# A nanobody against a DUF1902 protein

The surface this nanobody covers has two parts: strands that mix acidic side chains with greasy ones, and a neighbouring helical face where isoleucines and leucine lie beside charged residues. It belongs to a DUF1902 domain-containing protein from Enterobacterales.

Target sequence: MGVVITRIEAFVVNVIHDDMWIAECDELGLVTEAKTYDELTEKVWEIAPELYEINGLGDHSEVFRLKFVQEQSSDSRVAL

Starting nanobody: EVQLVESGGGLVQAGGSLRLSCVASGITIGSDTLAWYRQPPGNERDWVATILGSRTKTADSVKGRFTVSRDNAKNTLYLQMNSLEPEDTATYYCWDLDNKIWGQGTLVTVSS

Predicted structure:
């Protein structure tokens, strides 16, 4: 059994709600949207491994992590 | 049949500009997530820019020089490339993320 390589740093996925839930990650070249937050995270995980490989960051045998980041302000909170 | 066809590539002097087109057929690209990638000779594909609706993201290496846009009436994705450098030499591909379709590519060569 080979050693599973895990990246030290997680890729940052910025989450925005503007009519739709939107995810963006510059390092992966990822931009996607969905009607709900749960659907958004499912889409992100569906496409992120392919983008990881296509962008030459690694291969299918590697484990990488995503950090989902969303900011909300006191005058414009977003329901999940 | 569903396909994406890139055009607009060619030879250009450093500092010059080109506009690439990617015409879709067999599908309507409407609100699809679309992207440009490039493959320099002998290297792997690099992400260039992505568009979703009216939102765009651009790789740091080309930010401020390249602009992605689309014209839904023409079912076409564009990449405006300004201030071109020899390092921008590559085959440029369009990608429809939602349908998982790549174009065939258009070669851009930037000479000094």
């Amino acid at each position: 059994m080979g050693v599973v390589i895990t990246r030290i740093e997680a890729f940052v996925v910025n989450v925005i709600h503007d009519d739709m839930w939107i995810a963006e990650c510059d390092e992966l070249g990822l931009v996607t949207e969905a009607k709900t937050y749960d659907e958004l995270t499912e889409k992100v995980w569906e496409i992120a491994p392919e983008l990881y490989e296509i962008n030459g960051l690694g291969d299918h045998s590697e484990v990488f992590r995503l950090k989902f980041v969303q900011e909300q302000s006191s005058d414009s909170r977003v329901a999940l | 049949e569903v396909q994406l066809v890139e055009s607009g590539g060619g030879l250009v002097q450093a500092g010059g500009s080109l506009r690439l087109s990617c015409v879709a057929s067999g599908i309507t690209i409407g609100s699809d997530t679309l992207a440009w990638y490039r493959q320099p000779p002998g290297n792997e594909r690099d992400w260039v820019a992505t568009i979703l609706g009216s939102r765009t993201k651009t790789a740091d290496s080309v930010k401020g020089r390249f602009t992605v846009s689309r014209d839904n009436a023409k079912n076409t994705l564009y990449l405006q490339m300004n201030s071109l450098e020899p390092e921008d030499t590559a085959t440029y591909y369009c990608w429809d993320l939602d349908n998982k379709i790549w174009g065939q590519g258009t070669l851009v060569t930037v000479s000094s």

Nothing here is measured; structures and outcomes alike are computed. Numbering runs sequentially along each chain, with no antibody scheme. Target residues are labelled as such, and all others are the binder's. Each variant is built from and compared with the template, the best design so far. Our first template is the starting nanobody, which has no reliable placement on the target.

## The binding loops across strands and helix

Do Leu52 to Met, Leu97 to Pro, Asp98 to Phe and Lys100 to Arg compromise binding?

Result: No, predicted binding is about the same, and the template stays. Met52 lies on the target's strands, Pro97 and Phe98 meet its helix, and Arg100 hydrogen-bonds to the backbone of target Glu46. Plausible contacts alone do not make a better design.

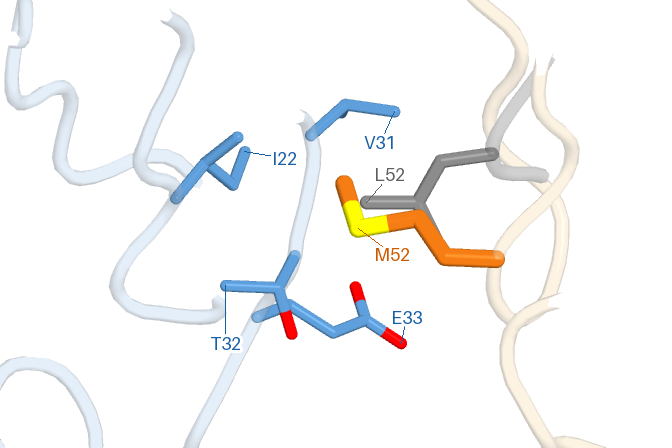
Leu52 to Met near target Ile22, Val31, Thr32 and Glu33, with the old side chain gray, the new orange and the target's residues blue. In every panel, a dashed line is a polar contact in that particular model; a bond that most other predictions lack is treated as absent in the text.

Would you expect Thr33 to Ser, Asn99 to Thr and Lys100 to Arg to loosen the binder's hold?

Result: No, the modelled hold tightens greatly, and this becomes the template. The binder now has a definite position: Ser33 hydrogen-bonds to the backbone of target Val31, while Arg100 rests on target Ile47 and forms a salt bridge with target Glu50. Thr99 makes no lasting contact. Arg100 also appears in the previous variant, so it does not guarantee a gain.

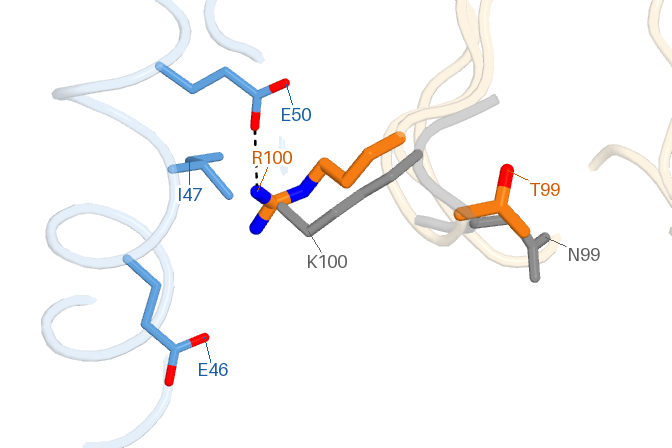
Lys100 to Arg and Asn99 to Thr, with target Glu46, Ile47 and Glu50.

With Thr28 to Asp and Lys57 to Arg, does the variant retain less affinity than the template?

Result: No, it is predicted to have more, and both mutations carry forward. Position 28 stays off the target. In CDR2, Arg57 pairs with target Glu24 and Asp26 as lysine did, though its broader charged group may suit them better. Elsewhere, Tyr37 and Thr50 gain hydrogen bonds while Asp32 and Trp47 lose theirs, so the cause is uncertain.

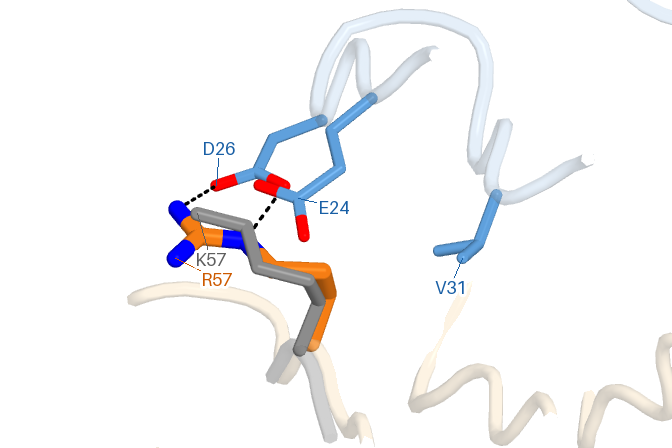
Lys57 to Arg beside target Glu24, Asp26 and Val31.

## CDR2 and the acidic patch

Would a variant with Arg55 to Asn and Arg57 to Tyr be preferred over the template?

Result: No, the template is predicted to bind far better. Between them, the arginines pair with target Asp18, Glu24 and Asp26. With two neutral replacements the binder has no dependable position, which suggests that this patch needs positive charge opposite it.

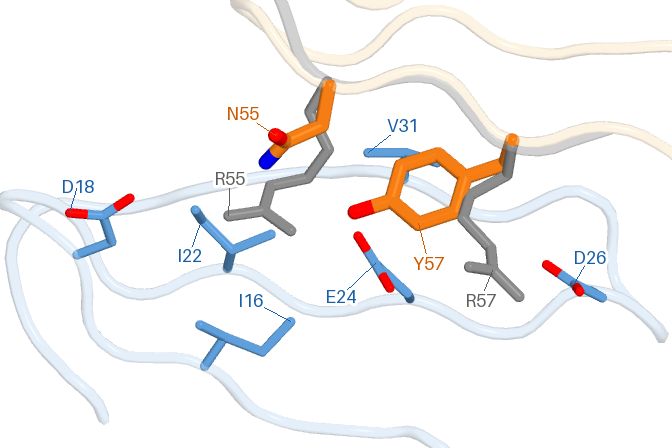
Arg55 to Asn and Arg57 to Tyr, overlaid on the template's pose, near target Asp18, Glu24 and Asp26.

Is binding compromised by Arg57 to Gln and Trp95 to Tyr?

Result: Yes, predicted binding suffers badly. Gln57 hydrogen-bonds to target Asp26 but cannot form salt bridges. In CDR3, Tyr95 keeps target Ile54 and bonds to target Glu50, yet loses tryptophan's contact with target Leu51. The new hydrogen bonds seem a poor trade for charge and nonpolar surface.

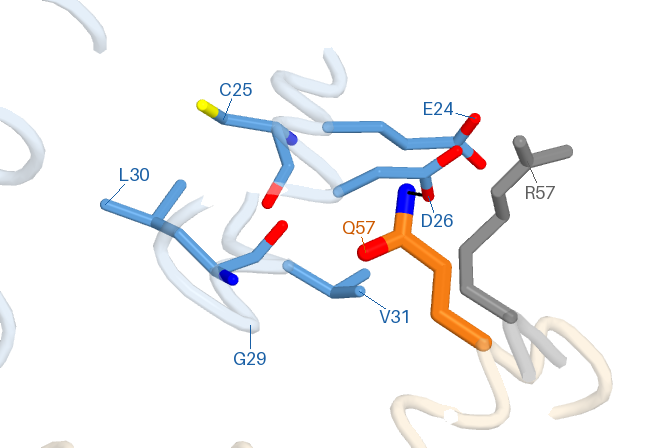
Arg57 to Gln beside target Glu24, Asp26 and Val31.

Should Arg55 to Met, Trp95 to Phe and Leu97 to Met loosen the hold?

Result: Yes, the computed hold loosens sharply. Met55 still lies against target Ile22 and Glu24, without arginine's salt bridges. The smaller Phe95 only grazes the helix. Met97 adds contact with target Leu30, apparently too little to compensate.

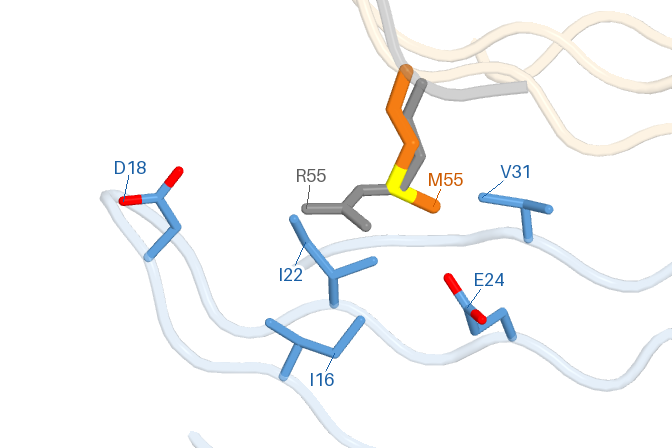
Arg55 to Met near target Asp18, Ile22 and Glu24.

## The rim and the central strands

Do Asp28 to Thr, Leu34 to Met, Thr56 to Ile and Thr99 to Asn leave the binder with less affinity?

Result: No, expected affinity is about level, and the template is kept. None of these positions engages the target steadily, before or after, which probably explains the tolerance. Arg57 loses its salt bridge to target Glu24 at no evident cost.

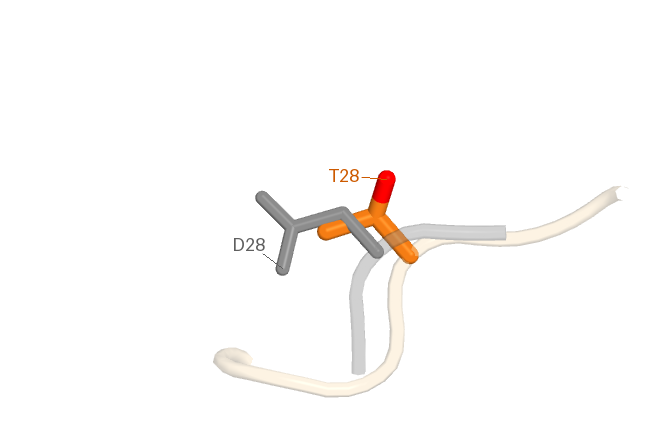
Asp28 to Thr, with no target residue near enough to draw.

Would you choose Leu52 to Met, Arg55 to Lys and Leu97 to Ile over the template?

Result: No, the template's predicted binding is much stronger. Met52 and Ile97 keep the old contacts, but Lys55 leaves target Glu24 and pairs with target Asp19. The binder shifts, and Ser33 loses its bond to the target backbone. Positive charge alone may not be enough at position 55.

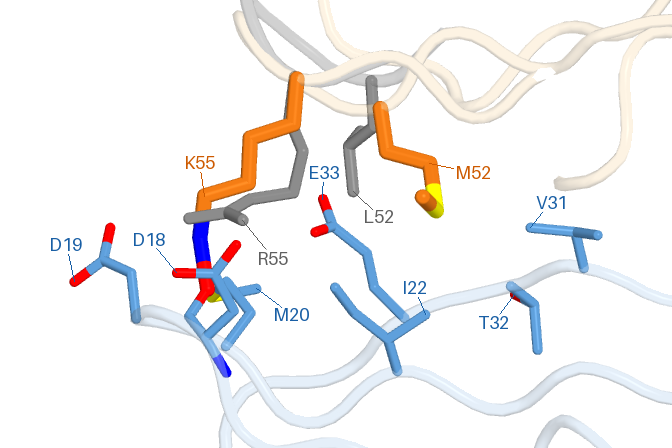
Arg55 to Lys and Leu52 to Met near target Asp18, Asp19 and Val31, with the old binder overlaid on the new pose.

Do Asp28 to Ile and Leu97 to Met impair binding?

Result: No, modelled binding is essentially intact, though the template stays. Position 28 remains out of contact, and Met97 keeps target Ile47 while reaching target Thr32. Asp32 takes over from Asp98 in pairing with target Lys43, so gains and losses may cancel.

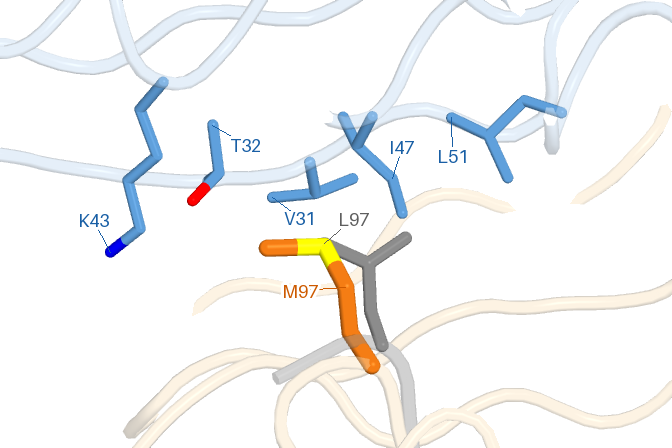
Leu97 to Met near target Thr32, Lys43 and Ile47.

Would you expect a looser hold from Ser31 to Lys, Asp32 to His, Thr56 to Ile and Asp98 to Tyr?

Result: No, the predicted hold tightens, and all four enter the template. Position 98 exchanges a salt bridge with target Lys43 for a hydrogen bond to target Thr32, and Leu97 gains target Leu30. The other three make no steady contact. Removing two acids and adding a lysine may also suit this acidic target, but no single mutation can take the credit.

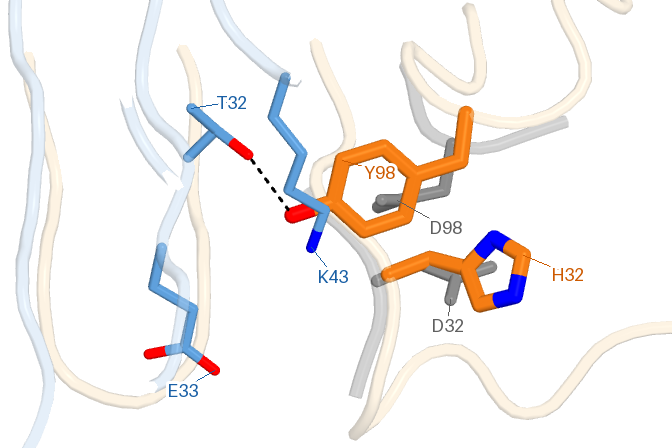
Asp98 to Tyr and Asp32 to His, with target Thr32, Glu33 and Lys43.

Is less affinity retained with Ser33 to Gly, Leu52 to Tyr, Arg55 to Tyr and Leu97 to Ser?

Result: Yes, far less is predicted, and the binder has no clear placement. In the template, Leu52 covers target Val31 through Glu33, Leu97 touches target Leu30 and Ile47, and Ser33 and Arg55 supply polar links. With all four changed, we cannot apportion the damage.

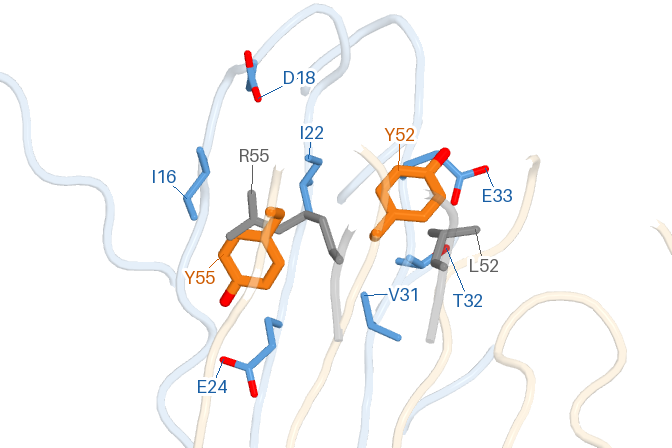
Arg55 to Tyr and Leu52 to Tyr, with target Ile22, Glu24 and Val31.

Is a variant with Ser33 to Thr, Arg57 to Leu and Tyr98 to Lys preferable for engaging the target?

Result: No, the template is computed to bind far better. Thr33 preserves the backbone bond. Leu57 touches more of the target than arginine does but forfeits the salt bridge to target Asp26, and Lys98 finds no steady partner. Extra packing apparently cannot replace those polar links.

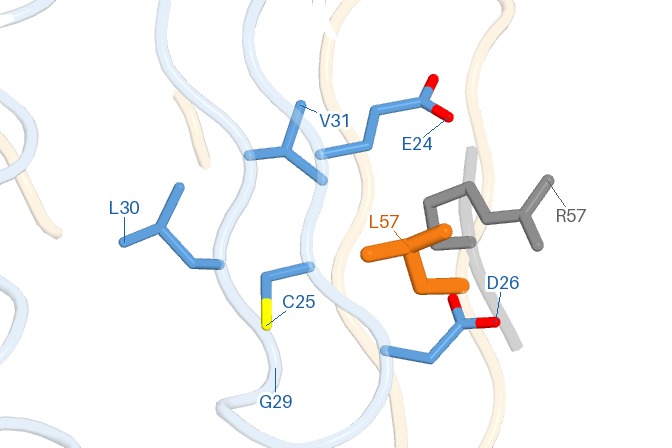
Arg57 to Leu beside target Glu24, Asp26 and Val31.

Does binding suffer with Arg55 to Gln and Tyr98 to Lys?

Result: Yes, severely in the prediction, which no longer places the binder reliably. Glutamine lacks the charge that pairs Arg55 with target Glu24, and lysine replaces the tyrosine bonded to target Thr32. Net charge is unchanged, so where the charge sits seems to matter.

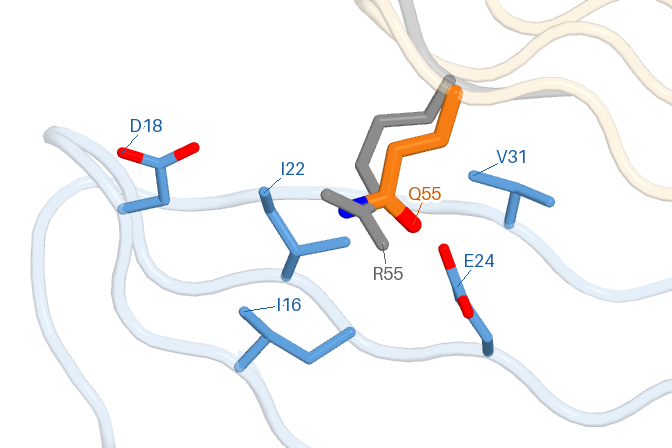
Arg55 to Gln, overlaid on the template's pose, near target Ile16, Ile22 and Glu24.

Will Leu52 to Ala, Arg55 to Lys, Arg57 to Glu and Tyr98 to Met loosen the hold?

Result: Yes, the expected hold is far looser, with no settled orientation. Glu57 would face target Glu24 and Asp26, probably turning attraction into repulsion, while Ala52 offers the strand much less surface than leucine.

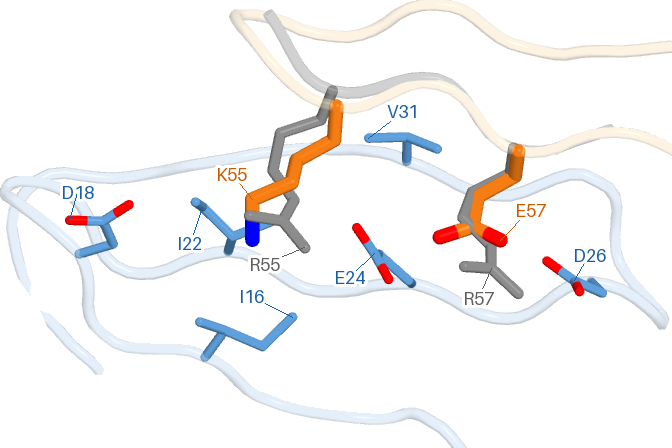
Arg57 to Glu and Arg55 to Lys, overlaid on the template's pose, near target Glu24 and Asp26.

Does a variant with Thr50 to Ser and Arg55 to Phe retain less affinity?

Result: Yes, predicted affinity falls, though not drastically. Ser50 still touches target Val31 but loses the bond to the backbone of target Gly29. Phe55 gives up the salt bridge with target Glu24 while still covering target Ile16 and Ile22, and that nonpolar contact may soften the loss.

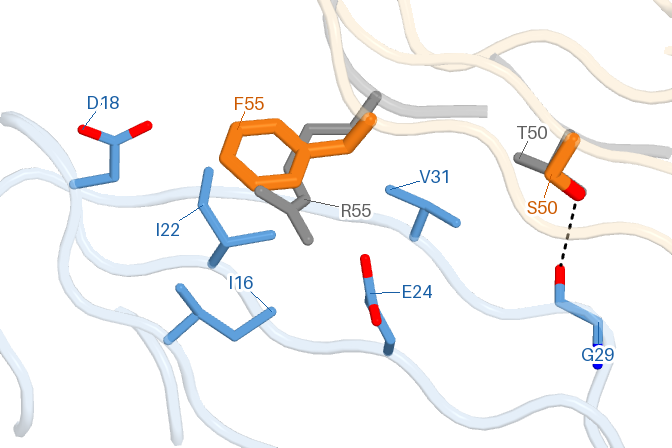
Arg55 to Phe and Thr50 to Ser near target Ile16, Ile22, Glu24 and Gly29.

## CDR2 on the strands, CDR3 on the helix

Would you favor Leu52 to Phe, Arg57 to Gly, Tyr98 to Phe and Arg100 to Leu over the template?

Result: No, the template binds far better in the model, and the variant's position is uncertain. It lacks the charges that meet target Asp26 and Glu50 and the hydroxyl available to target Thr32, so both sides of the interface probably suffer.

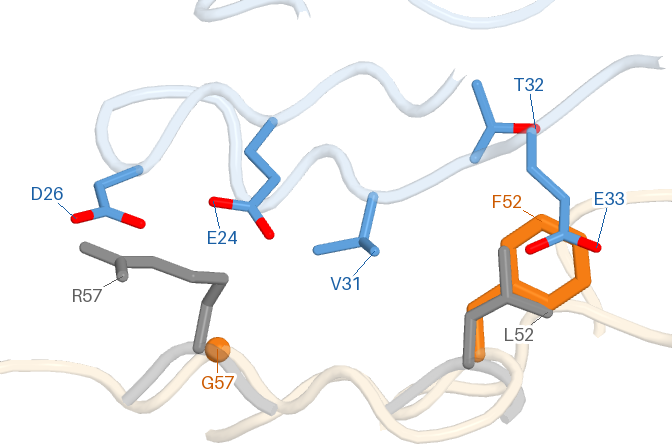
Leu52 to Phe and Arg57 to Gly, with target Asp26, Val31 and Thr32.

Do Leu52 to Val, Arg57 to His and Arg100 to Ile compromise binding?

Result: Yes, predicted binding drops steeply, and no trustworthy arrangement emerges. Valine is shorter than leucine, histidine is mostly uncharged, and isoleucine cannot reproduce Arg100's bonds to target Glu50 and the backbone of target Glu46. Any of these could contribute.

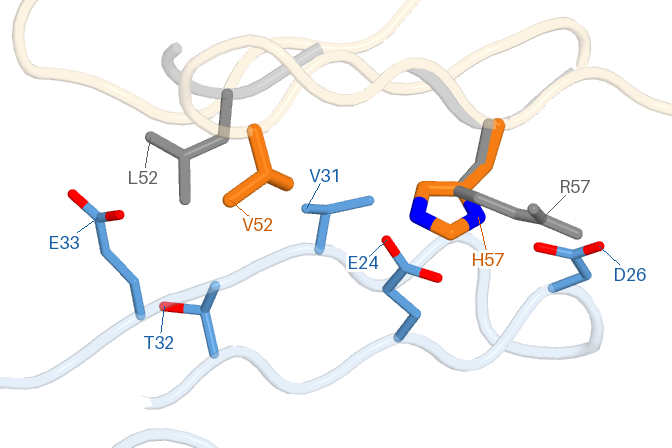
Arg57 to His and Leu52 to Val, overlaid on the template's pose, near target Glu24, Asp26 and Val31.

Would the hold slacken with Leu52 to Gly, Arg55 to Lys and Trp95 to Ile?

Result: Yes, the modelled hold weakens greatly. Trp95 spans target Ile47, Glu50, Leu51 and Ile54, whereas Ile95 merely brushes the last of these. Gly52 hardly reaches the strand, Lys55 misses target Glu24, and the binder shifts, plausibly because so much packing surface is gone.

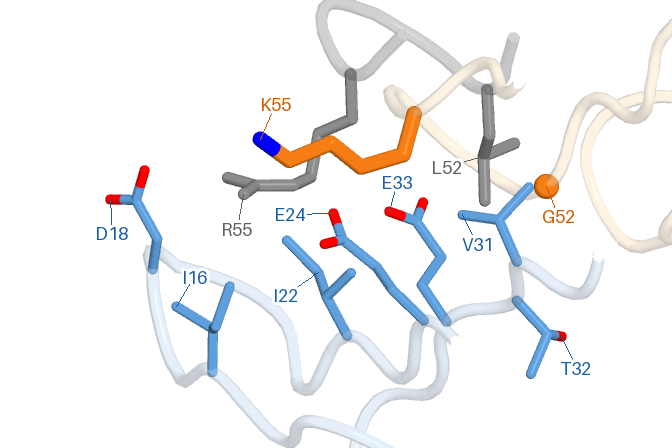
Arg55 to Lys and Leu52 to Gly near target Ile22, Glu24 and Val31.

Does less affinity remain after Leu52 to Met, Arg57 to Ser, Leu97 to Val and Arg100 to Asn?

Result: Yes, much less is predicted, and the binder cannot be placed with confidence. Positions 52 and 97 stay hydrophobic, so the likelier cause is losing the arginines that pair with target Asp26 and Glu50.

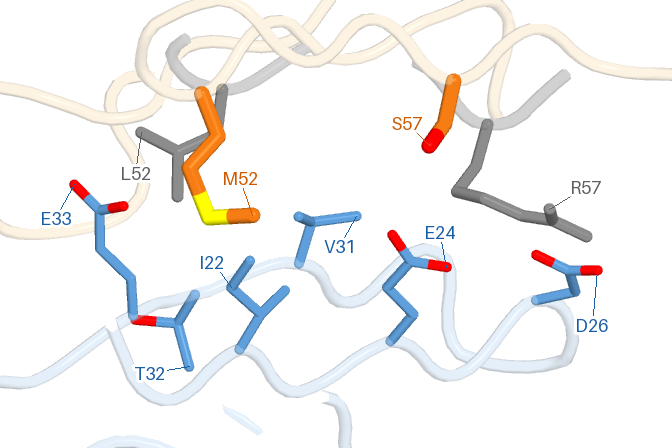
Leu52 to Met and Arg57 to Ser, with target Glu24, Asp26 and Val31.

## The whole interface

The best design is predicted to bind far better than the start. It carries Thr28 to Asp, Ser31 to Lys, Asp32 to His, Thr33 to Ser, Thr56 to Ile, Lys57 to Arg, Asp98 to Tyr, Asn99 to Thr and Lys100 to Arg.

Final nanobody: EVQLVESGGGLVQAGGSLRLSCVASGIDIGKHSLAWYRQPPGNERDWVATILGSRIRTADSVKGRFTVSRDNAKNTLYLQMNSLEPEDTATYYCWDLYTRIWGQGTLVTVSS

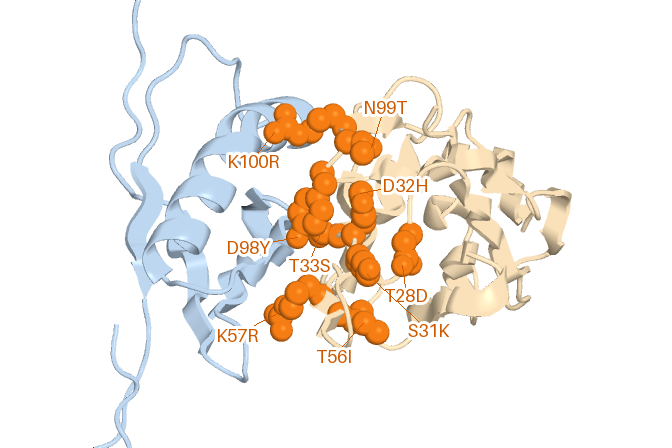
The final complex, with the target pale blue, the binder pale orange and side chains that differ from the start as orange spheres.

What does this target want? Since the mutations come in groups, each assignment is an inference. The predictions favor arginines at 55, 57 and 100, facing target Glu24, Asp26 and Glu50 respectively. They favor tryptophan's broad ring at 95 on the helix, leucine at 52 on the strand, and a hydrophobic side chain such as leucine or methionine at 97. Hydroxyl-bearing Ser33, Thr50 and Tyr98 supply hydrogen bonds, while framework Tyr37, Trp47 and Trp102 add aromatic packing.

Positions out of contact, such as 28, 56 and 99, appear to accept varied side chains. The predictions argue against neutral or acidic replacements for the three arginines, against even lysine at 55, and against shrinking Trp95 or Leu52.